How can a helical minibinder cover a patch of β-strands and loops where aromatic and aliphatic side chains lie among serines and positive charges? It must shield nonpolar surface from water without leaving buried polar groups unpaired. The target here is a CP4-like integrase from Enterobacteriaceae, possibly a single domain of it.

Target sequence: MKLNARQVDTAKPREKAYQLADGAGLYLEVVPSGSRYWRMKYRFNGKEKRMAFGVYPAVSLAQARALRNKAKKKLAEGIDPSFAKK

Starting binder, 91 residues: DEEEDEVEEAIEMFLMAYDTFREWRKKYGEYMRRLGRFDDEFEDRVRNFARRIERLGVENVSPEELRQARIYMEQVDLFFAEIAKIIKEDQ

Modelled complex:
Amino acid sequence: MKLNARQVDTAKPREKAYQLADGAGLYLEVVPSGSRYWRMKYRFNGKEKRMAFGVYPAVSLAQARALRNKAKKKLAEGIDPSFAKK
Amino acid sequence: DEEEDEVEEAIEMFLMAYDTFREWRKKYGEYMRRLGRFDDEFEDRVRNFARRIERLGVENVSPEELRQARIYMEQVDLFFAEIAKIIKEDQ
């Protein structure tokens, strides 16, 4: 189920880091300090990988989705998006 | 292999967090300096470390440098958590 802005804004820290999925590999990671990070889980050349897009609220839900879409486009081109960021 | 990928992912996470830390330091630095935890000396240490990692390359990071990056990441996490409170209170 896709996230909404309220779920992101009201996510509370727990004893351990946890993840809230938005779909298509994008998730919000909430760490025990309360910081919230946008990450994407994906596969490249048979390996499962993860990359980071930014810190909420500096990166909004809409911006994180745009970054995920850009990364998925590079994957479709056969390019590892974590490698292509520079 | 998996261990090398995990190291690279952790270092990339730290470098991404450092970029945000730098921007928020400009915006919110006076508030955090008054709290005494995130002074100019701390900022200098994190900046110098991040620059060293950038020069080395993510794939060349040693176990000691990974350990140091995780320590800095925990402290930067606390900075982000405090700034999020300030942003919310200004709403």

All structures and outcomes below come from a structure prediction model, and none has been tested experimentally. Each trial makes replacements in the best binder so far, called the current lead, and is compared with it.

Trial 1. What does D1Y/M16N/A81T do to the starting binder? Its Asp1 grazes target Lys47, Met16 in helix 1 lies against target Tyr37, Ala52 and Gly54, and Ala81 in helix 3 meets target Ser33.

Prediction: The set is predicted to be harmful and is dropped. No reliable binding pose emerges. Polar asparagine may be a poor substitute for methionine on that largely nonpolar patch, though its effect is not isolated.

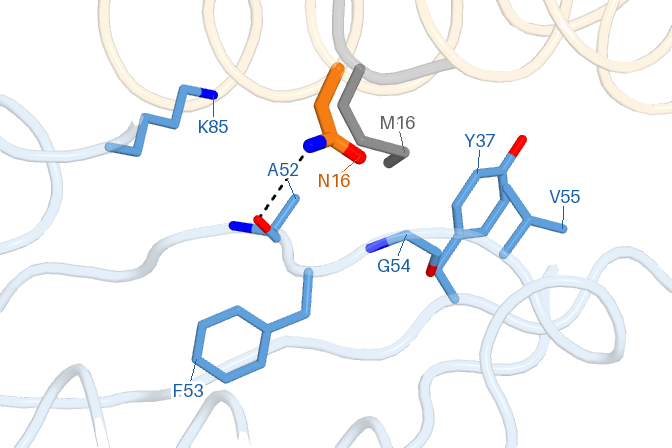
M16N near target Tyr37, Ala52 and Gly54, with the old side chain gray, the new one orange and target residues blue. Each close-up shows one of several predicted models, with close polar atoms joined by dashes; the discussion ignores those that don't recur across predictions.

Trial 2. How does E9L/M73L/D77N/F80L fare? Binder Glu9 forms a salt bridge with target Arg50. In helix 3, Met73, Asp77 and Phe80 all touch target Tyr37, with Asp77 hydrogen-bonding to it.

Prediction: This variant is predicted to bind far more weakly, so the starting design stays. Its placement is uncertain, but losing a charge pair while reshaping the cover over target Tyr37 could explain the result.

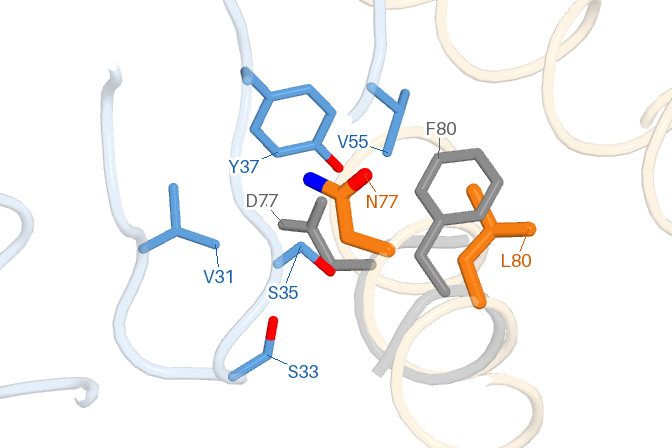
D77N/F80L laid onto the earlier pose, beside target Ser35, Tyr37 and Val55.

Trial 3. What follows from D5E/D77Y/F80E? Binder Asp5 pairs with target Lys47, Asp77 hydrogen-bonds to target Ser35 and Tyr37, and Phe80 rests on target Tyr37 and Val55.

Prediction: Much weaker binding is predicted, and the set is discarded. The model cannot place it with confidence. Tyrosine may crowd position 77, while glutamate at 80 would bring a charge onto nonpolar surface.

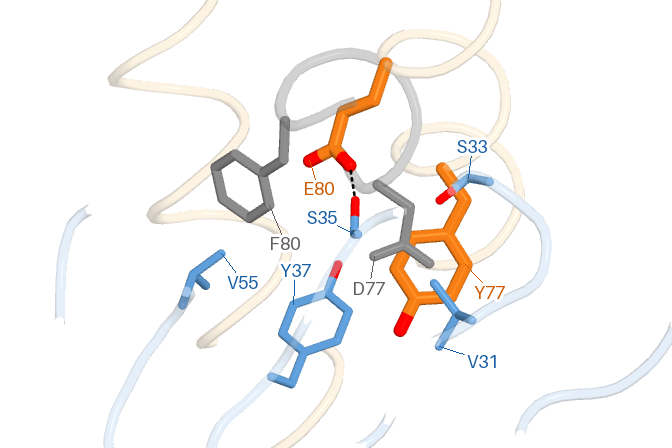
D77Y/F80E with target Ser35, Tyr37 and Val55.

Trial 4. What about E12D/D77G/F80M? Binder Glu12 only brushes target Ser82, whereas Asp77 and Phe80 sit against target Tyr37.

Prediction: These replacements are predicted to be very harmful and are not kept. There is no dependable pose to inspect. Glycine tends to destabilize helices, and methionine lacks phenylalanine's flat face, so either might contribute.

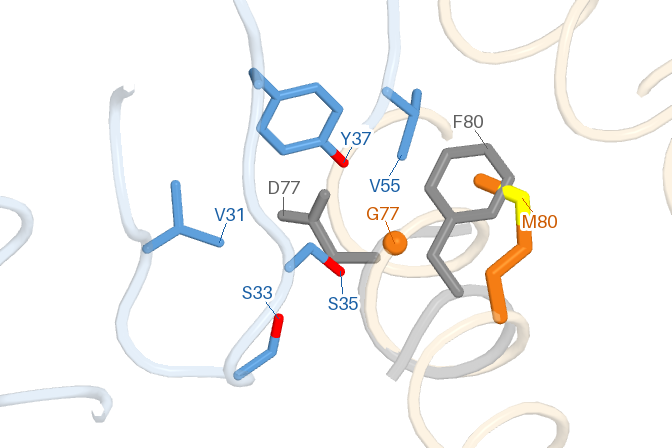
D77G/F80M laid onto the earlier pose, near target Ser35, Tyr37 and Val55.

Trial 5. How does the binder respond to E9M/M13F/T20Q/M73T? Its Glu9 pairs with target Arg50, both methionines contact target Tyr37, and Thr20 touches target Val55.

Prediction: It is predicted to bind much more weakly, leaving the current lead unchanged. No trustworthy pose results. The missing negative charge and an altered fit around target Tyr37 are plausible causes.

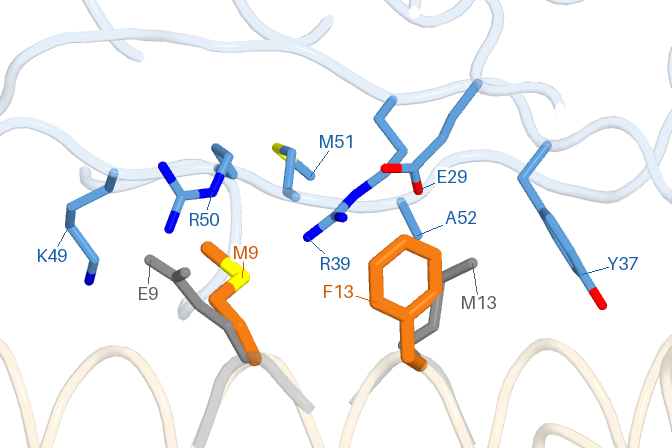
E9M/M13F laid onto the earlier pose, with target Tyr37, Arg39 and Arg50.

Trial 6. What is the effect of E8R/E74D/I83V? None of the binder's Glu8, Glu74 and Ile83 makes lasting contact with the target.

Prediction: The set is predicted to be helpful and gives the new current lead. Binder Arg8 lies against target Phe83, while Asp74 and Val83 find no steady partner and Met16 leaves target Tyr37. Arginine's flat, charged end suits aromatic rings, a possible explanation, although the other replacements could act indirectly.

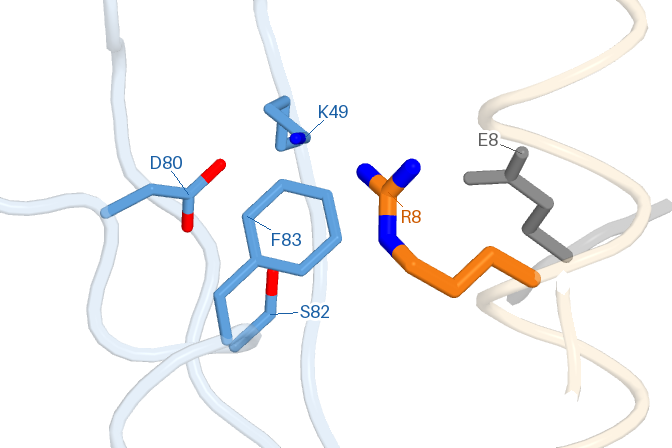
E8R beside target Lys49, Asp80, Ser82 and Phe83.

Trial 7. Where does R8Y/M16I/W24I take the design? Along helix 1, Arg8 contacts target Phe83, Met16 covers target Ala52 and Gly54, and Trp24 rests on target Pro57 and Ala58.

Prediction: Binding is predicted to be far weaker, and the variant is set aside. Without a reliable pose the cause is unclear, but isoleucine at 24 may be too small to replace tryptophan against the target loop.

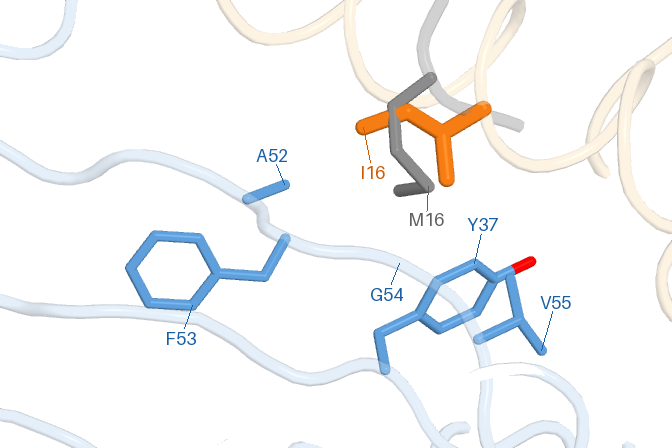
M16I near target Ala52, Phe53 and Gly54.

Trial 8. What happens with T20Y/A81N/A84Q? Binder Thr20 touches target Val55, Ala81 contacts target Ser33 and Ser35, and Ala84 just reaches target Arg36.

Prediction: The combination is predicted to be harmful, so the current lead stands. Binder Tyr20 spreads over target Gly54, Val55 and Ala58, and Gln84 hydrogen-bonds to target Arg36, but Asn81 only skims target Ser33 and Gly34. Binder Trp24 loses target Pro57, and Asp77 loses its backbone hydrogen bond to target Ser35. In this pose, the losses may outweigh the gains.

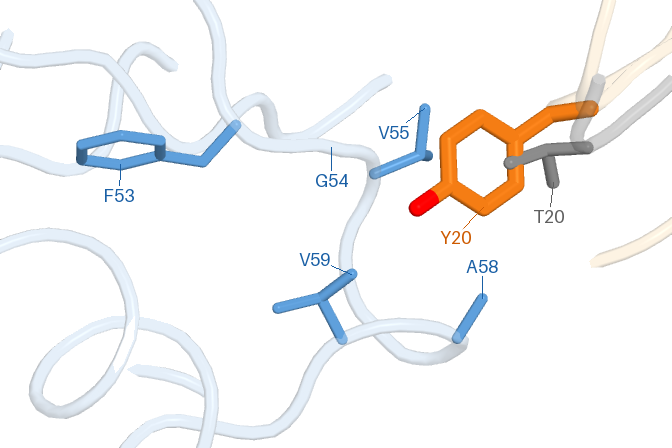
T20Y with target Gly54, Val55 and Ala58.

Trial 9. How does R8Y/D77E/A81G compare? Binder Arg8 lies on target Phe83, Asp77 hydrogen-bonds to target Ser33, Ser35 and Tyr37, and Ala81 meets the same serines.

Prediction: The variant is predicted to bind far more weakly and is dropped. Its pose is unresolved. Glutamate may be too long at 77, and glycine may loosen helix 3. R8Y, shared with trial 7, is also suspect.

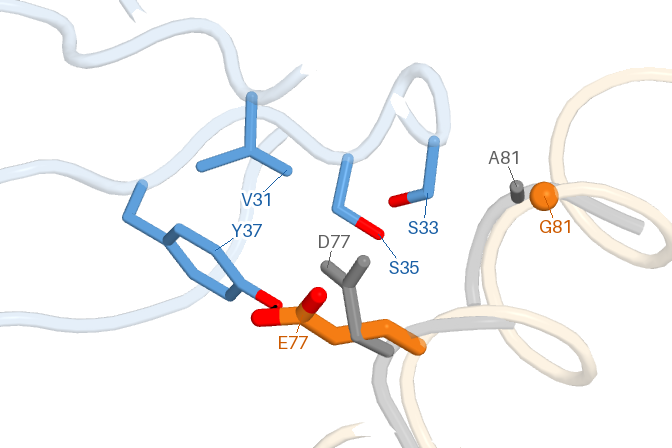
D77E/A81G near target Ser33, Ser35 and Tyr37.

Trial 10. What comes of E12Q/D77A/L78Q? Binder Asp77 hydrogen-bonds to target Ser33, Ser35 and Tyr37, while Glu12 grazes target Ser82 and Leu78 grazes target Ser33.

Prediction: This design is predicted to bind far more tightly and becomes the current lead. The new side chains touch the target only lightly, but the pose shifts. Binder Glu9 gains a salt bridge to target Arg39 and contact with Met51, giving up its hydrogen bond to the target's Arg50 backbone. Binder Asp74 now hydrogen-bonds to target Ser33 and Ser35. Alanine may permit the shift by being small and uncharged while supporting the helix better than glycine, though it is not tested alone.

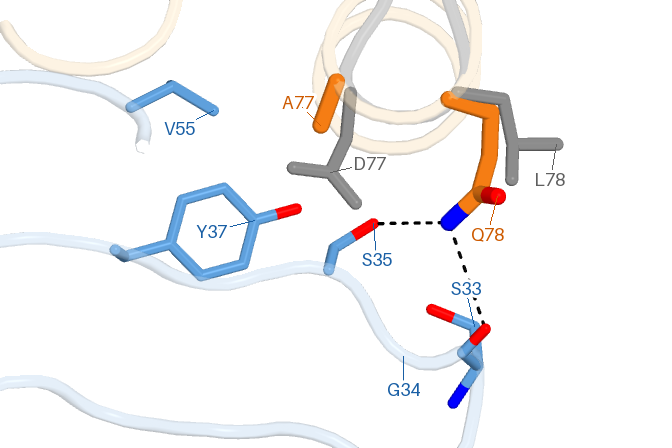
D77A/L78Q near target Ser33, Ser35 and Tyr37, with the earlier binder laid onto the variant's pose.

Trial 11. What does R8E/M73K/D74E/Q78L change? Binder Arg8 contacts target Phe83, and Met73 contacts target Tyr37. Binder Asp74 hydrogen-bonds to target Ser33 and Ser35, which Gln78 brushes.

Prediction: The set is predicted to be very harmful and is not carried forward. Binder Glu74 still makes hydrogen bonds, but Glu8 hardly reaches target Phe83 and Leu78 has no stable contact. Binder Lys73 stays on target Tyr37 while bringing a positive charge near target Arg39, so repulsion probably contributes.

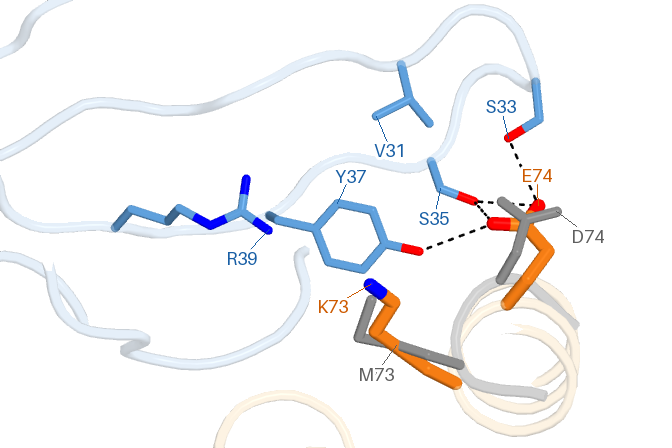
M73K/D74E with target Ser33, Ser35, Tyr37 and Arg39.

Trial 12. How does R8W/E9W/M16W/D74T turn out? Binder Arg8 touches target Phe83, Glu9 pairs with target Arg39, Met16 covers target Ala52 and Phe53, and Asp74 bonds to target Ser33 and Ser35.

Prediction: Far weaker binding is predicted, and the current lead remains. The model settles on no convincing pose. The tryptophans may crowd helix 1 against the target just as the acidic partners for the target's arginine and serines disappear.

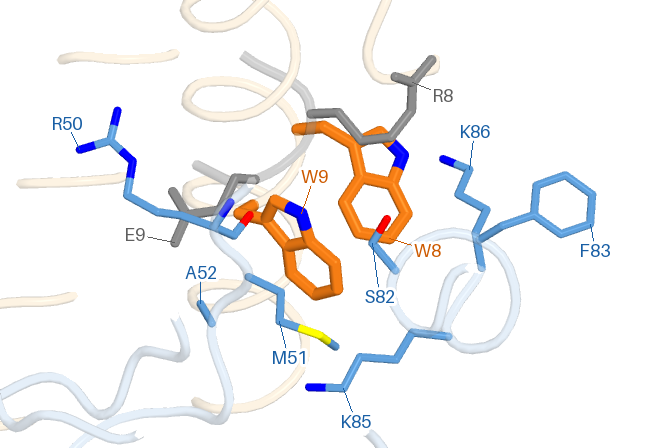
R8W/E9W near target Arg50, Met51, Ala52 and Phe83.

Trial 13. What results from E9Q/A17V/A81R? Binder Glu9 pairs with target Arg39 and lies along target Arg50, Met51 and Ala52. Binder Ala17 and Ala81 graze target Val55 and Pro57, respectively.

Prediction: The variant is predicted to bind much more weakly and is discarded. Binder Val17 settles on target Val55, and Arg81 hydrogen-bonds to the target's Gly34 backbone, yet Gln9 retains only target Arg50 and Phe80 loses target Pro57. Glutamine has roughly glutamate's shape without its charge, which suggests that the salt bridge matters.

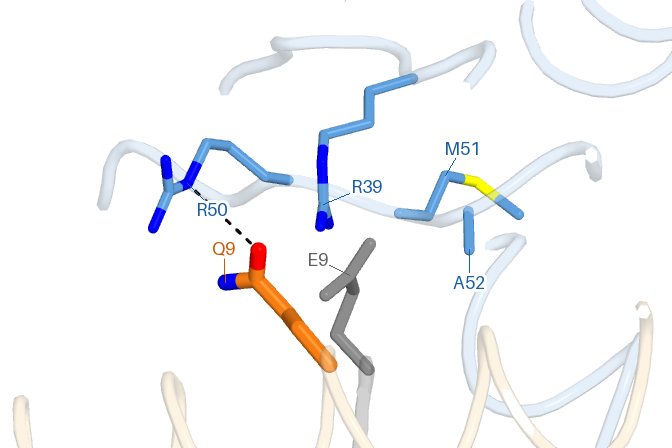
E9Q beside target Arg39, Arg50, Met51 and Ala52.

Trial 14. How does M16I/T20Y/A81N/A84Q fare? Binder Met16 lies on target Ala52 and Phe53, and Thr20 skims target Ala58. Binder Ala84 rests on target Pro57, which Ala81 just reaches.

Prediction: The set is predicted to be helpful and joins the current lead. Binder Ile16 covers target Ala52, Phe53 and Gly54, and Tyr20 covers target Ala58 and Val59. Binder Asn81 hydrogen-bonds to the target's Gly34 backbone and Arg36, and Gln84 to target Asp9 and Arg36. Salt bridges also link binder Asp5 and Glu6 to target Lys49 and Arg50, respectively. Each replacement appears in a set predicted to be harmful, in trial 7 or 8, so the shifted pose or the new combination may be what lets them fit.

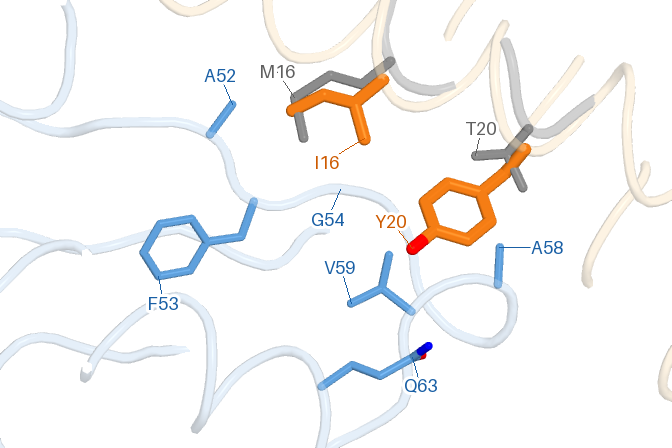
M16I/T20Y with target Ala52, Phe53, Gly54, Ala58 and Val59.

Trial 15. What is the effect of D19E/F80Y/N81L? Binder Asp19 brushes target Lys86, Phe80 covers target Val55, Pro57 and Ala58, and Asn81 hydrogen-bonds to target Gly34 and Arg36.

Prediction: This design is predicted to bind more weakly and is not kept. Binder Tyr80 preserves phenylalanine's contacts, Glu19 has no steady partner, and Leu81 merely rests on target Gly34. Leucine's side chain cannot supply the amide's hydrogen bonds, a likely cost.

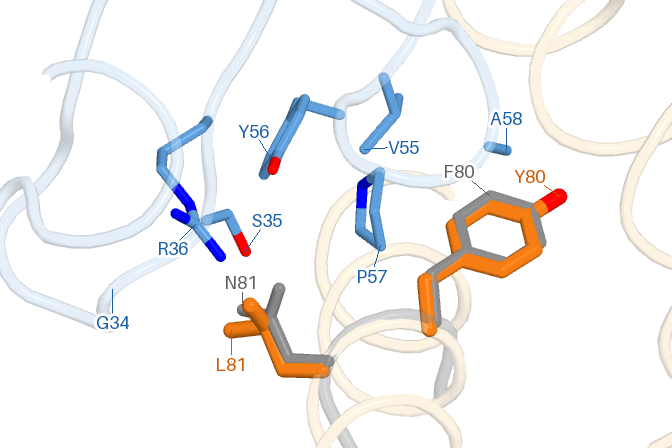
F80Y/N81L near target Gly34, Arg36, Val55 and Pro57.

Trial 16. What does L15F/R51E/E89A do? Binder Leu15, Arg51 and Glu89, in helices 1, 2 and 3 respectively, have no persistent target contacts.

Prediction: The set is predicted to be harmless, with essentially no change, so the current lead is retained. The new residues likewise lack steady contacts, which probably explains the tolerance. Binder Ala77 gains contact with target Tyr37 without evident benefit.

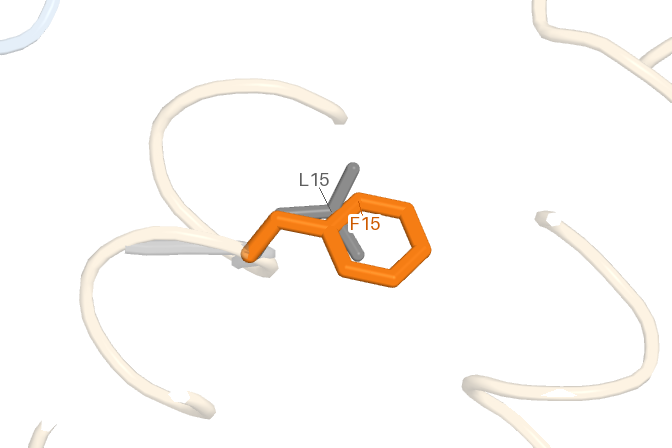
L15F, with no target residue near enough to draw.

The best design overall comes from trial 14. It carries E8R/E12Q/M16I/T20Y/E74D/D77A/L78Q/A81N/I83V/A84Q, has a confidently modelled interface, and is predicted to bind far more tightly than the start.

Final sequence: DEEEDEVREAIQMFLIAYDYFREWRKKYGEYMRRLGRFDDEFEDRVRNFARRIERLGVENVSPEELRQARIYMDQVAQFFNEVQKIIKEDQ

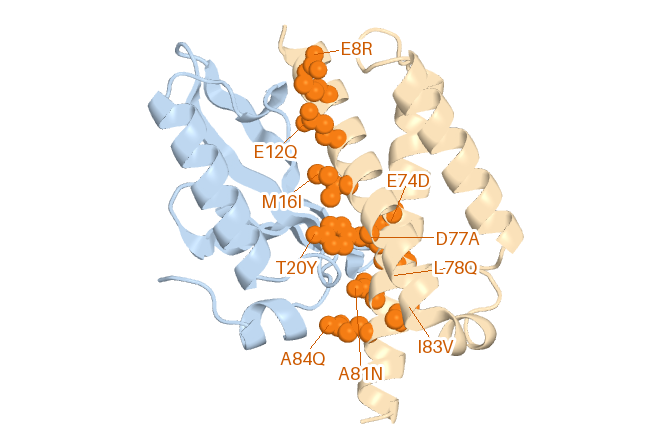
The final complex, with the target pale blue, the binder pale orange and side chains that differ from the start as orange spheres.

The predictions favor a binder whose helices 1 and 3 present a nonpolar center with polar edges, although every trial combines replacements, so individual preferences are inferences. On helix 1, they favor Glu9 against target Arg39 and Arg50, acids at 5 and 6 for target Lys49 and Arg50, and Arg8 on target Phe83. Binder Met13 and Met73 cover target Tyr37, while Ile16 and the aromatic Tyr20, Trp24 and Phe80 cover the target stretch from Ala52 to Val59.

On helix 3, they favor a small alanine at 77, with hydrogen-bonding side chains around it: Asp74 and Gln78 for target Ser33 and Ser35, and Asn81 and Gln84 for target Arg36. They argue against removing the charge at binder position 9, putting a positive charge at 73, loading helix 1 with extra tryptophans, introducing glycine into helix 3, or trading the amide at 81 for a hydrocarbon.